User: An aspartate sits among the hydrophobic helix residues of this site on the IrrE N-terminal-like domain-containing protein from Citricoccus. How does the starting nanobody meet it?

Target: MPERIAAALGIPVLAARLPINLAGVTDGSRIWVDDRLTEVERRCAIAHELVHIDAGHTHHQPPKIETWVRRQAAEWLIPWEALWRHRHVVNLHELADHLEVTHPVLLDRLHHLTDHQKHQLAEGLAP

Starting nanobody: QVQLQESGGGLVQPGGSLRLSCAASGTSFRRGRMGWYRQAPGKERELVASISFYGKTEYAESVEGRFTISRDNVKNTLYLQMNSLKPEDTAMYYCRDISRDSWGQGTQVTVSS

Structure prediction before any mutation:
Amino acid sequence: MPERIAAALGIPVLAARLPINLAGVTDGSRIWVDDRLTEVERRCAIAHELVHIDAGHTHHQPPKIETWVRRQAAEWLIPWEALWRHRHVVNLHELADHLEVTHPVLLDRLHHLTDHQKHQLAEGLAP
Amino acid sequence: QVQLQESGGGLVQPGGSLRLSCAASGTSFRRGRMGWYRQAPGKERELVASISFYGKTEYAESVEGRFTISRDNVKNTLYLQMNSLKPEDTAMYYCRDISRDSWGQGTQVTVSS
């Protein structure tokens, strides 16, 4: 989905050997993704960079803004309905596999749940 | 250069509704996040709602459940449906193309008996 959105908007997604620990980068017009990524990692990296472009970012952003970007990408990649559908899956790596996201993206999604959403999930799991 | 023009503001009683529109001219805003901001007298301008080019919305806590942001990328128009208006919603409301950091001139919303 993120790759198709990039294509529809005319945003080139280019493979490159990026520095260690950098999955993707954007200049506001194009996206580069590391050429060593799995398909799931690539999907998550493209979504992350599209959030930057959506917000008008053209260069590195401060940590607070990067946290906001990670939240936006995680919520976009993992709609509430998808999380609710898989609420019974307790192992987080298995859950990330079902949701077709990386483990860090899943952790970002869970970290930014509202108190109401946390309550709903706890009740769904309670004996 | 994108030009943004708000409309739909006015005087309304508490509990009433208004629909703001923001028309973009000069270029399409398809590729960028759009938002509504407001500024009450003596206060800083604050984000009310934003919507991404992929349809994800964000709302200020004070308007959650009462306001709905939407966009029509074909017409290059941004909307804010404001229901259950309260006196504290009184402010100048501004349309912003967040991705281009472009602002409209604003439309006044006054909620008063």

Advisor: All structures and outcomes here are computed predictions, untested by experiment. Numbering runs sequentially along each chain, not by an antibody scheme.

The aspartate is target D54. Binder R33, in CDR1, forms a salt bridge and backbone hydrogen bonds with it, while binder R30 and R31 rest against target L9. In CDR2, F53 and Y54 cover the nearby hydrophobic surface, and K56 reaches target Q72 and E75.

User: Where does the F53I variant land relative to the start?

Advisor: Above it in the predictions, so it becomes the running best. Isoleucine keeps the ring's contacts with target L9, I53 and D54 but gives up I5 and L50, and binder Y54 picks up target I5. The smaller, branched side chain may let the two binder residues fit together better.

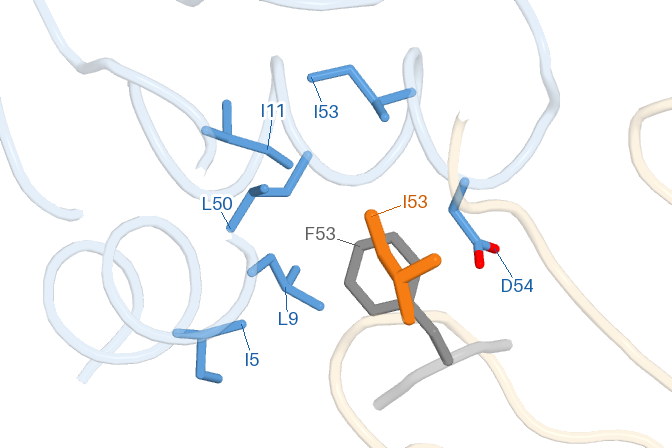
F53I beside target I5, L9, L50, I53 and D54, with the old side chain gray, the new one orange and target residues blue. These views use one predicted model apiece and draw its polar contacts as dashes; the text follows the consensus of the predictions, so the two can differ.

User: Is the R30M variant a stronger binder than the running best?

Advisor: No, it is predicted to be equivalent, and is not kept. Arginine lies against target G28, whereas methionine only grazes target L9. The charge at this CDR1 position seems dispensable.

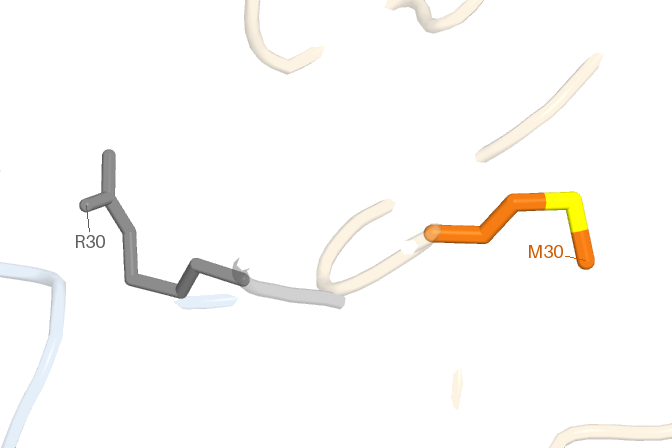
R30M, with the old binder laid onto the new pose and no target residue close enough to draw.

User: Do S28A, R30S and I53F leave affinity intact?

Advisor: No, predicted affinity drops sharply. Neither new CDR1 residue holds a steady contact. The restored phenylalanine reaches target I5 and W76, the pose shifts, and binder Y54 loses target I5 and L50. The ring may crowd its neighbour, though the other substitutions could contribute.

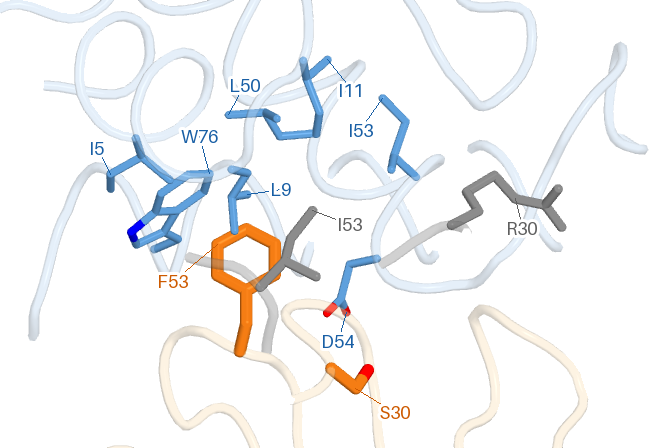
I53F and R30S, with target I5, L9, L50, D54 and W76.

User: Do R30K, R33L and S52Y leave binding intact?

Advisor: No, they severely impair modelled binding, and no reliable pose emerges. Leucine cannot replace arginine's salt bridge to target D54, and tyrosine adds bulk where CDR2's serine just brushes that aspartate. Either could be responsible.

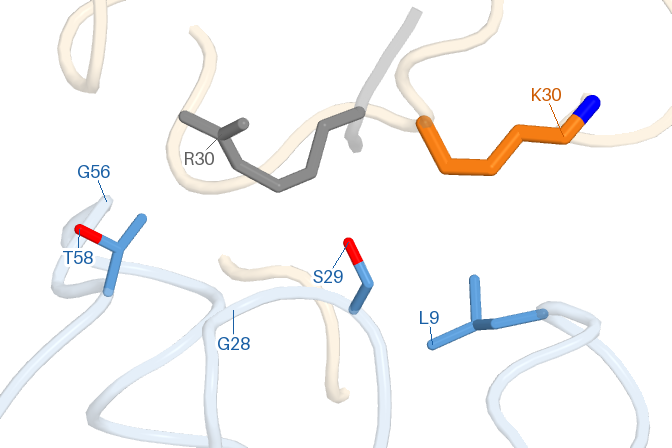
R30K laid onto the earlier pose, near target L9, G28, S29, G56 and T58.

User: Where does the variant with R30Q, R33T and Y54M land?

Advisor: Far below the running best, as computed. Threonine still hydrogen-bonds to target D54 but offers no positive charge. Methionine keeps target D54 and W76 while losing the tyrosine's contacts with I5, L50 and V51, and glutamine only skims target L9. Lost charge pairing and thinner packing plausibly share the blame.

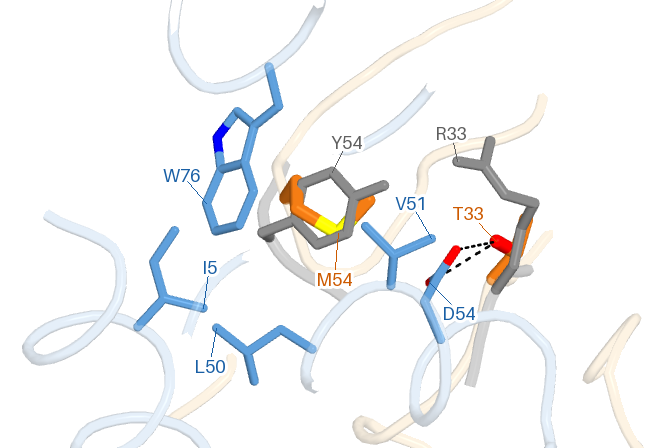
Y54M and R33T, with target I5, L50, V51, D54 and W76.

User: Do S28N, R31P and S99A make a stronger binder?

Advisor: Yes, it is predicted to be stronger, and all three carry forward. Proline lies against target L9, replacing arginine's hydrogen bond to that residue's backbone. Alanine, in CDR3, lightly touches target I53 as well as D54 through G56, while asparagine has no steady contact. Binder I53 also gains target L50, and binder K56 bonds to target Q72 again. Small nonpolar side chains may suit these edges, but no substitution is isolated.

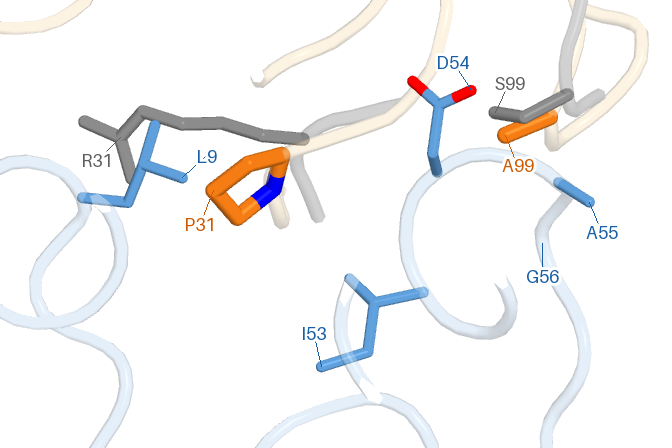
S99A and R31P, with target L9, I53, D54, A55 and G56.

User: Does Y54N leave affinity intact?

Advisor: No, expected affinity falls steeply, and the binder has no dependable placement. The tyrosine spans target I5, V51, D54 and W76. Asparagine is short and polar, so it probably cannot cover this largely hydrophobic surface.

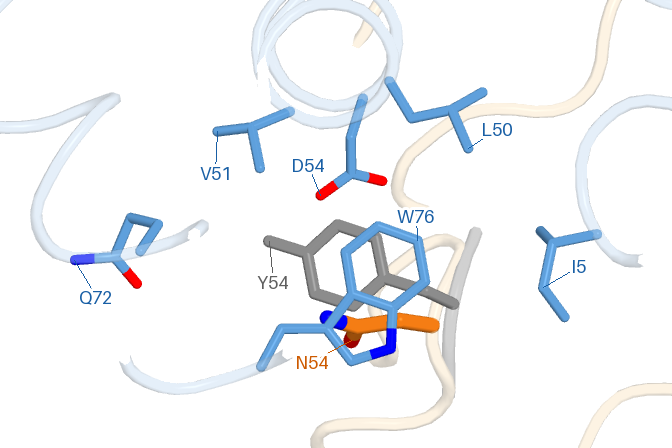
Y54N, with target I5, L50, V51, D54, Q72 and W76.

User: Do F29S, M34K and D101N leave binding intact?

Advisor: Yes, predicted binding is essentially untouched, and the running best stands. None of these CDR1 and CDR3 positions steadily contacts the target before or after, although binder P31 gains target I11.

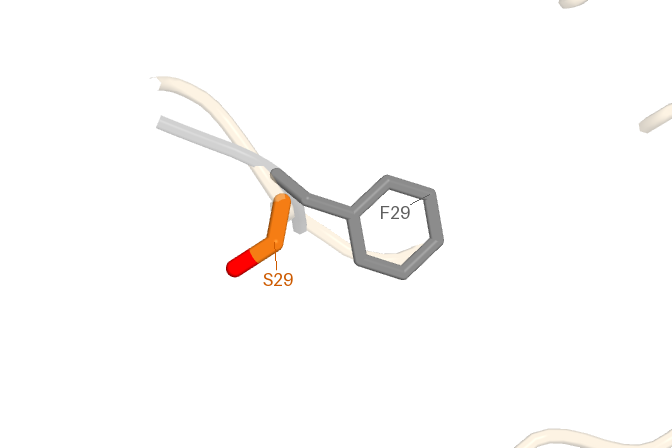
F29S, with no target residue near enough to draw.

User: Where do R33H, S52T and A99L put the design?

Advisor: Far below the running best in the predictions. Histidine hydrogen-bonds to target D54, but the salt bridge and backbone bonds disappear. Threonine presses against that aspartate, and leucine loses alanine's light touches on target A55 and G56. Disruption around the aspartate is a likely cause.

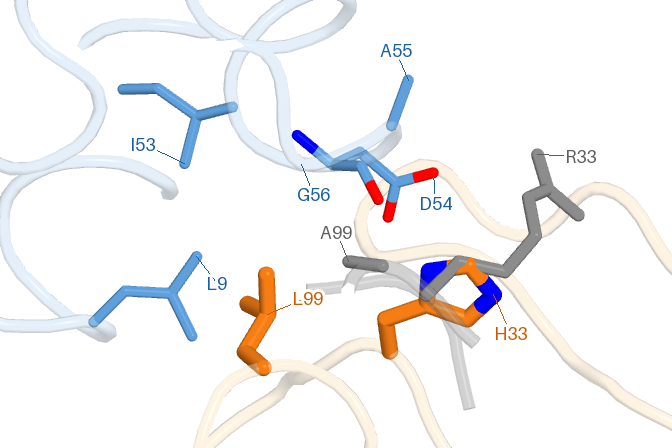
R33H and A99L, with target L9, I53, D54, A55 and G56.

User: Is the variant with I53L, Y54K and A99H stronger?

Advisor: No, it is predicted to be much weaker, with no trustworthy pose. Lysine puts a charge where tyrosine covers target V51 and W76, which is probably costly. Reshaping binder position 53 and enlarging position 99 may add to the damage.

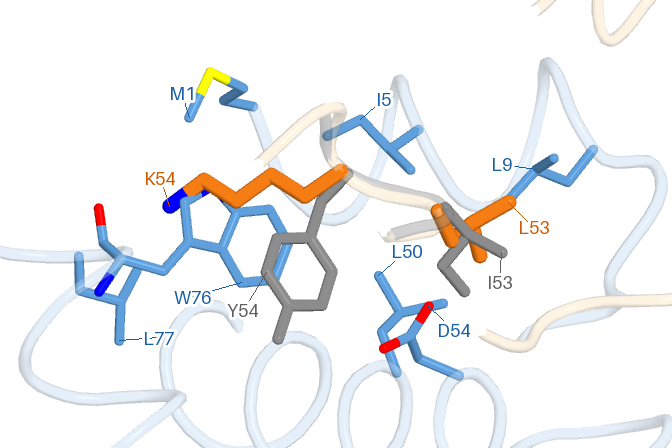
Y54K and I53L laid onto the earlier pose, near target I5, L9, L50, D54 and W76.

User: Does affinity survive N28A, P31R and T57A?

Advisor: Yes, computed affinity is intact, though the running best stays. Arginine trades proline's packing for hydrogen bonds to the backbone of target L9 and G10, plus contact with I11. Binder positions 28 and 57 have no steady contacts either way. Position 31 apparently has more than one way to engage this edge.

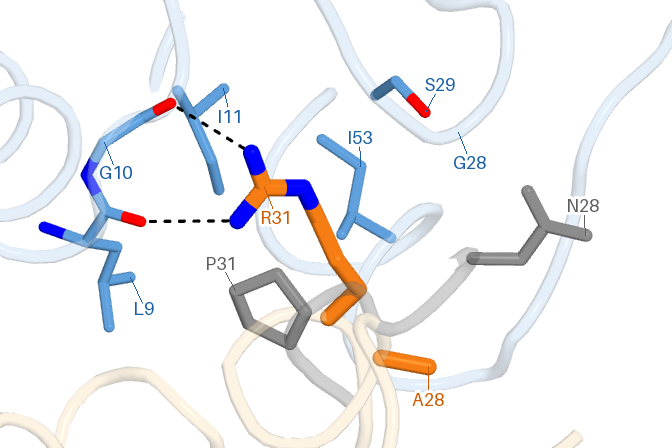
P31R and N28A, with target L9, G10, I11, G28, S29 and I53.

User: Do R33V, I53L and Y54Q leave binding intact?

Advisor: No, modelled binding suffers greatly, and the pose is too uncertain to read. Valine cannot pair with target D54's charge, and glutamine lacks tyrosine's broad ring. The leucine's effect cannot be separated from theirs.

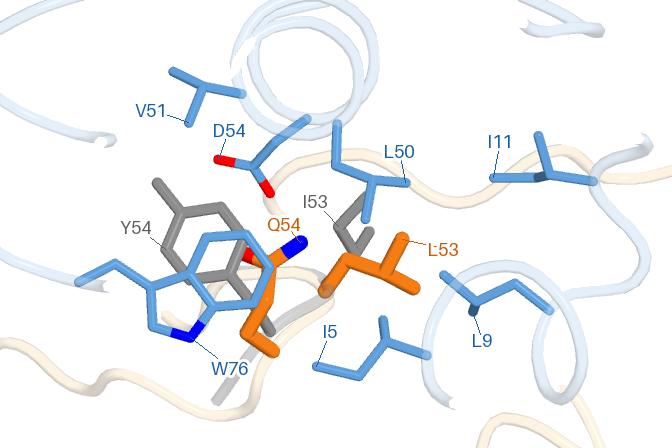
Y54Q and I53L laid onto the earlier pose, near target I5, L9, L50, V51, D54 and W76.

User: Where does the S52F variant land?

Advisor: Far below the running best, by prediction. Serine scarcely meets target D54, whereas phenylalanine presses on it. Binder R33 loses a backbone hydrogen bond to that aspartate, and binder K56 loses its bonds to target Q72 and E75. The ring seems too large for the space, disturbing polar contacts around it.

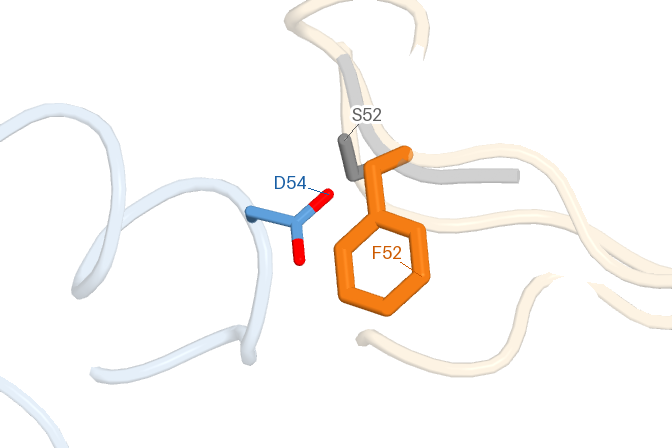
S52F beside target D54.

User: Does F29S alone give a stronger binder?

Advisor: No, the prediction is equivalent, so it is not adopted in this trial. Neither side chain steadily touches the target. Binder R30 gains target S29 and binder P31 gains target I11, without evident benefit.

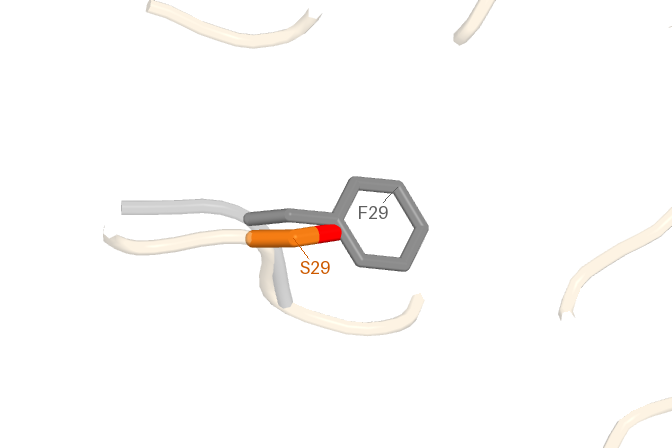
F29S, with no target residue within drawing distance.

User: Do S52T, K56S and A99G leave affinity intact?

Advisor: No, predicted affinity drops. Serine only brushes target W76, forfeiting lysine's hydrogen bond to target Q72 and salt bridge with E75. Threonine sits more closely against target D54, and glycine loses a faint touch on target I53. The missing lysine is a plausible cause, but it is not isolated.

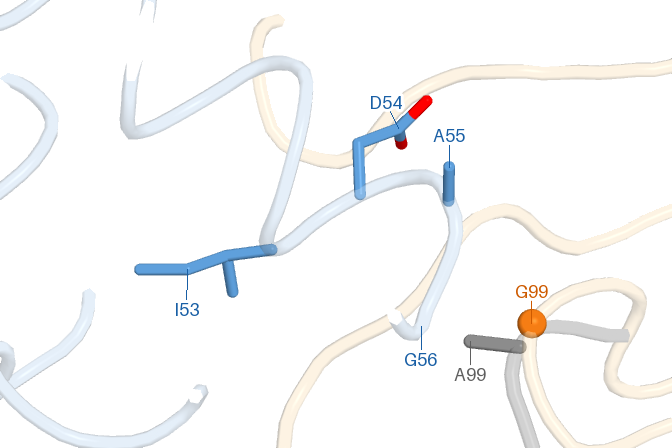
A99G, with target I53, D54, A55 and G56.

User: Do F29S, M34K and T57I leave binding intact?

Advisor: Yes, and they improve it in the predictions, giving a new running best. None steadily contacts the target. Binder P31 gains target I11, but that also happens in trials without improvement, so the contacts do not explain the result. Since F29S and M34K are neutral alongside D101N, T57I in CDR2 is a candidate, though it is untested alone.

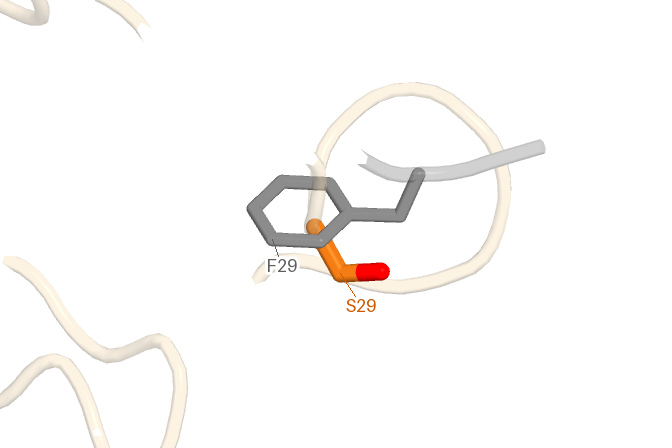
F29S, with no target residue close enough to appear.

User: Where does the variant with R33Y, I53V and Y54N land?

Advisor: Far below the running best, as modelled, and without a credible pose. It removes the charge facing target D54, shortens the side chain against target L9 and L50, and repeats Y54N, which is very damaging by itself.

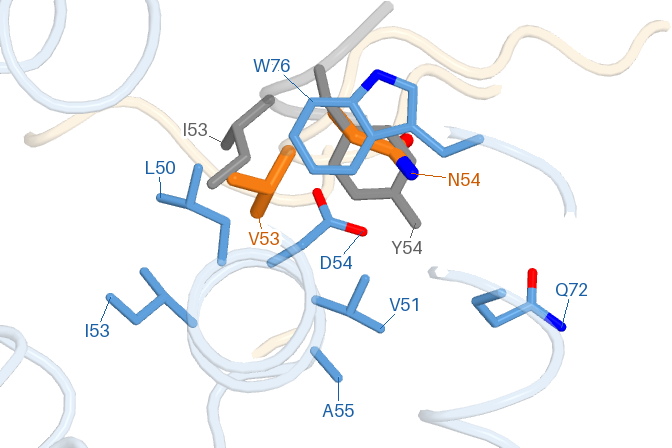
Y54N and I53V laid onto the earlier pose, near target L50, V51, I53, D54 and W76.

User: Which design is best overall?

Advisor: The one carrying S28N, F29S, R31P, M34K, F53I, T57I and S99A. It is predicted to be far better than the start, with a confidently modelled interface.

Final design: QVQLQESGGGLVQPGGSLRLSCAASGTNSRPGRKGWYRQAPGKERELVASISIYGKIEYAESVEGRFTISRDNVKNTLYLQMNSLKPEDTAMYYCRDIARDSWGQGTQVTVSS

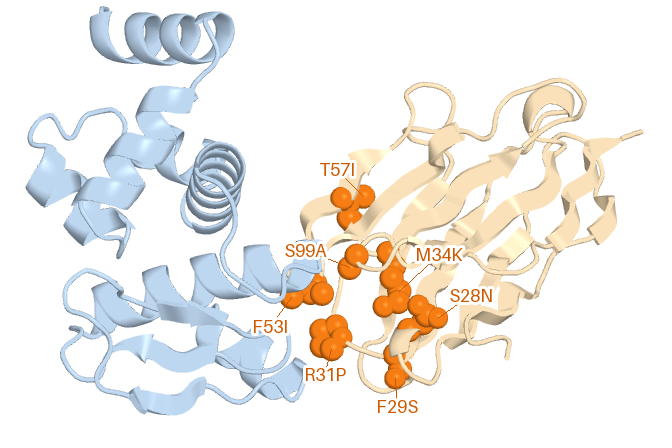
The final complex, with the target pale blue, the binder pale orange and side chains that differ from the start as orange spheres.

User: What does this target want from a binder?

Advisor: The predictions favor a grip on target D54 with hydrophobic packing around it. Binder R33 supplies the positive charge and backbone hydrogen bonds. Every variant replacing it fares far worse, although each carries other substitutions too. At binder position 53, isoleucine is preferred over phenylalanine against target L9, L50 and I53. Position 54 favors tyrosine's broad ring over target V51 and W76.

Around that core, the predictions favor a small serine at binder position 52 and, less certainly, a lysine at 56 reaching target Q72 and a small residue at 99. Binder positions 29, 30 and 31 are more tolerant. The changes to avoid are bulk at 52, a short polar side chain at 54 and loss of the arginine at 33.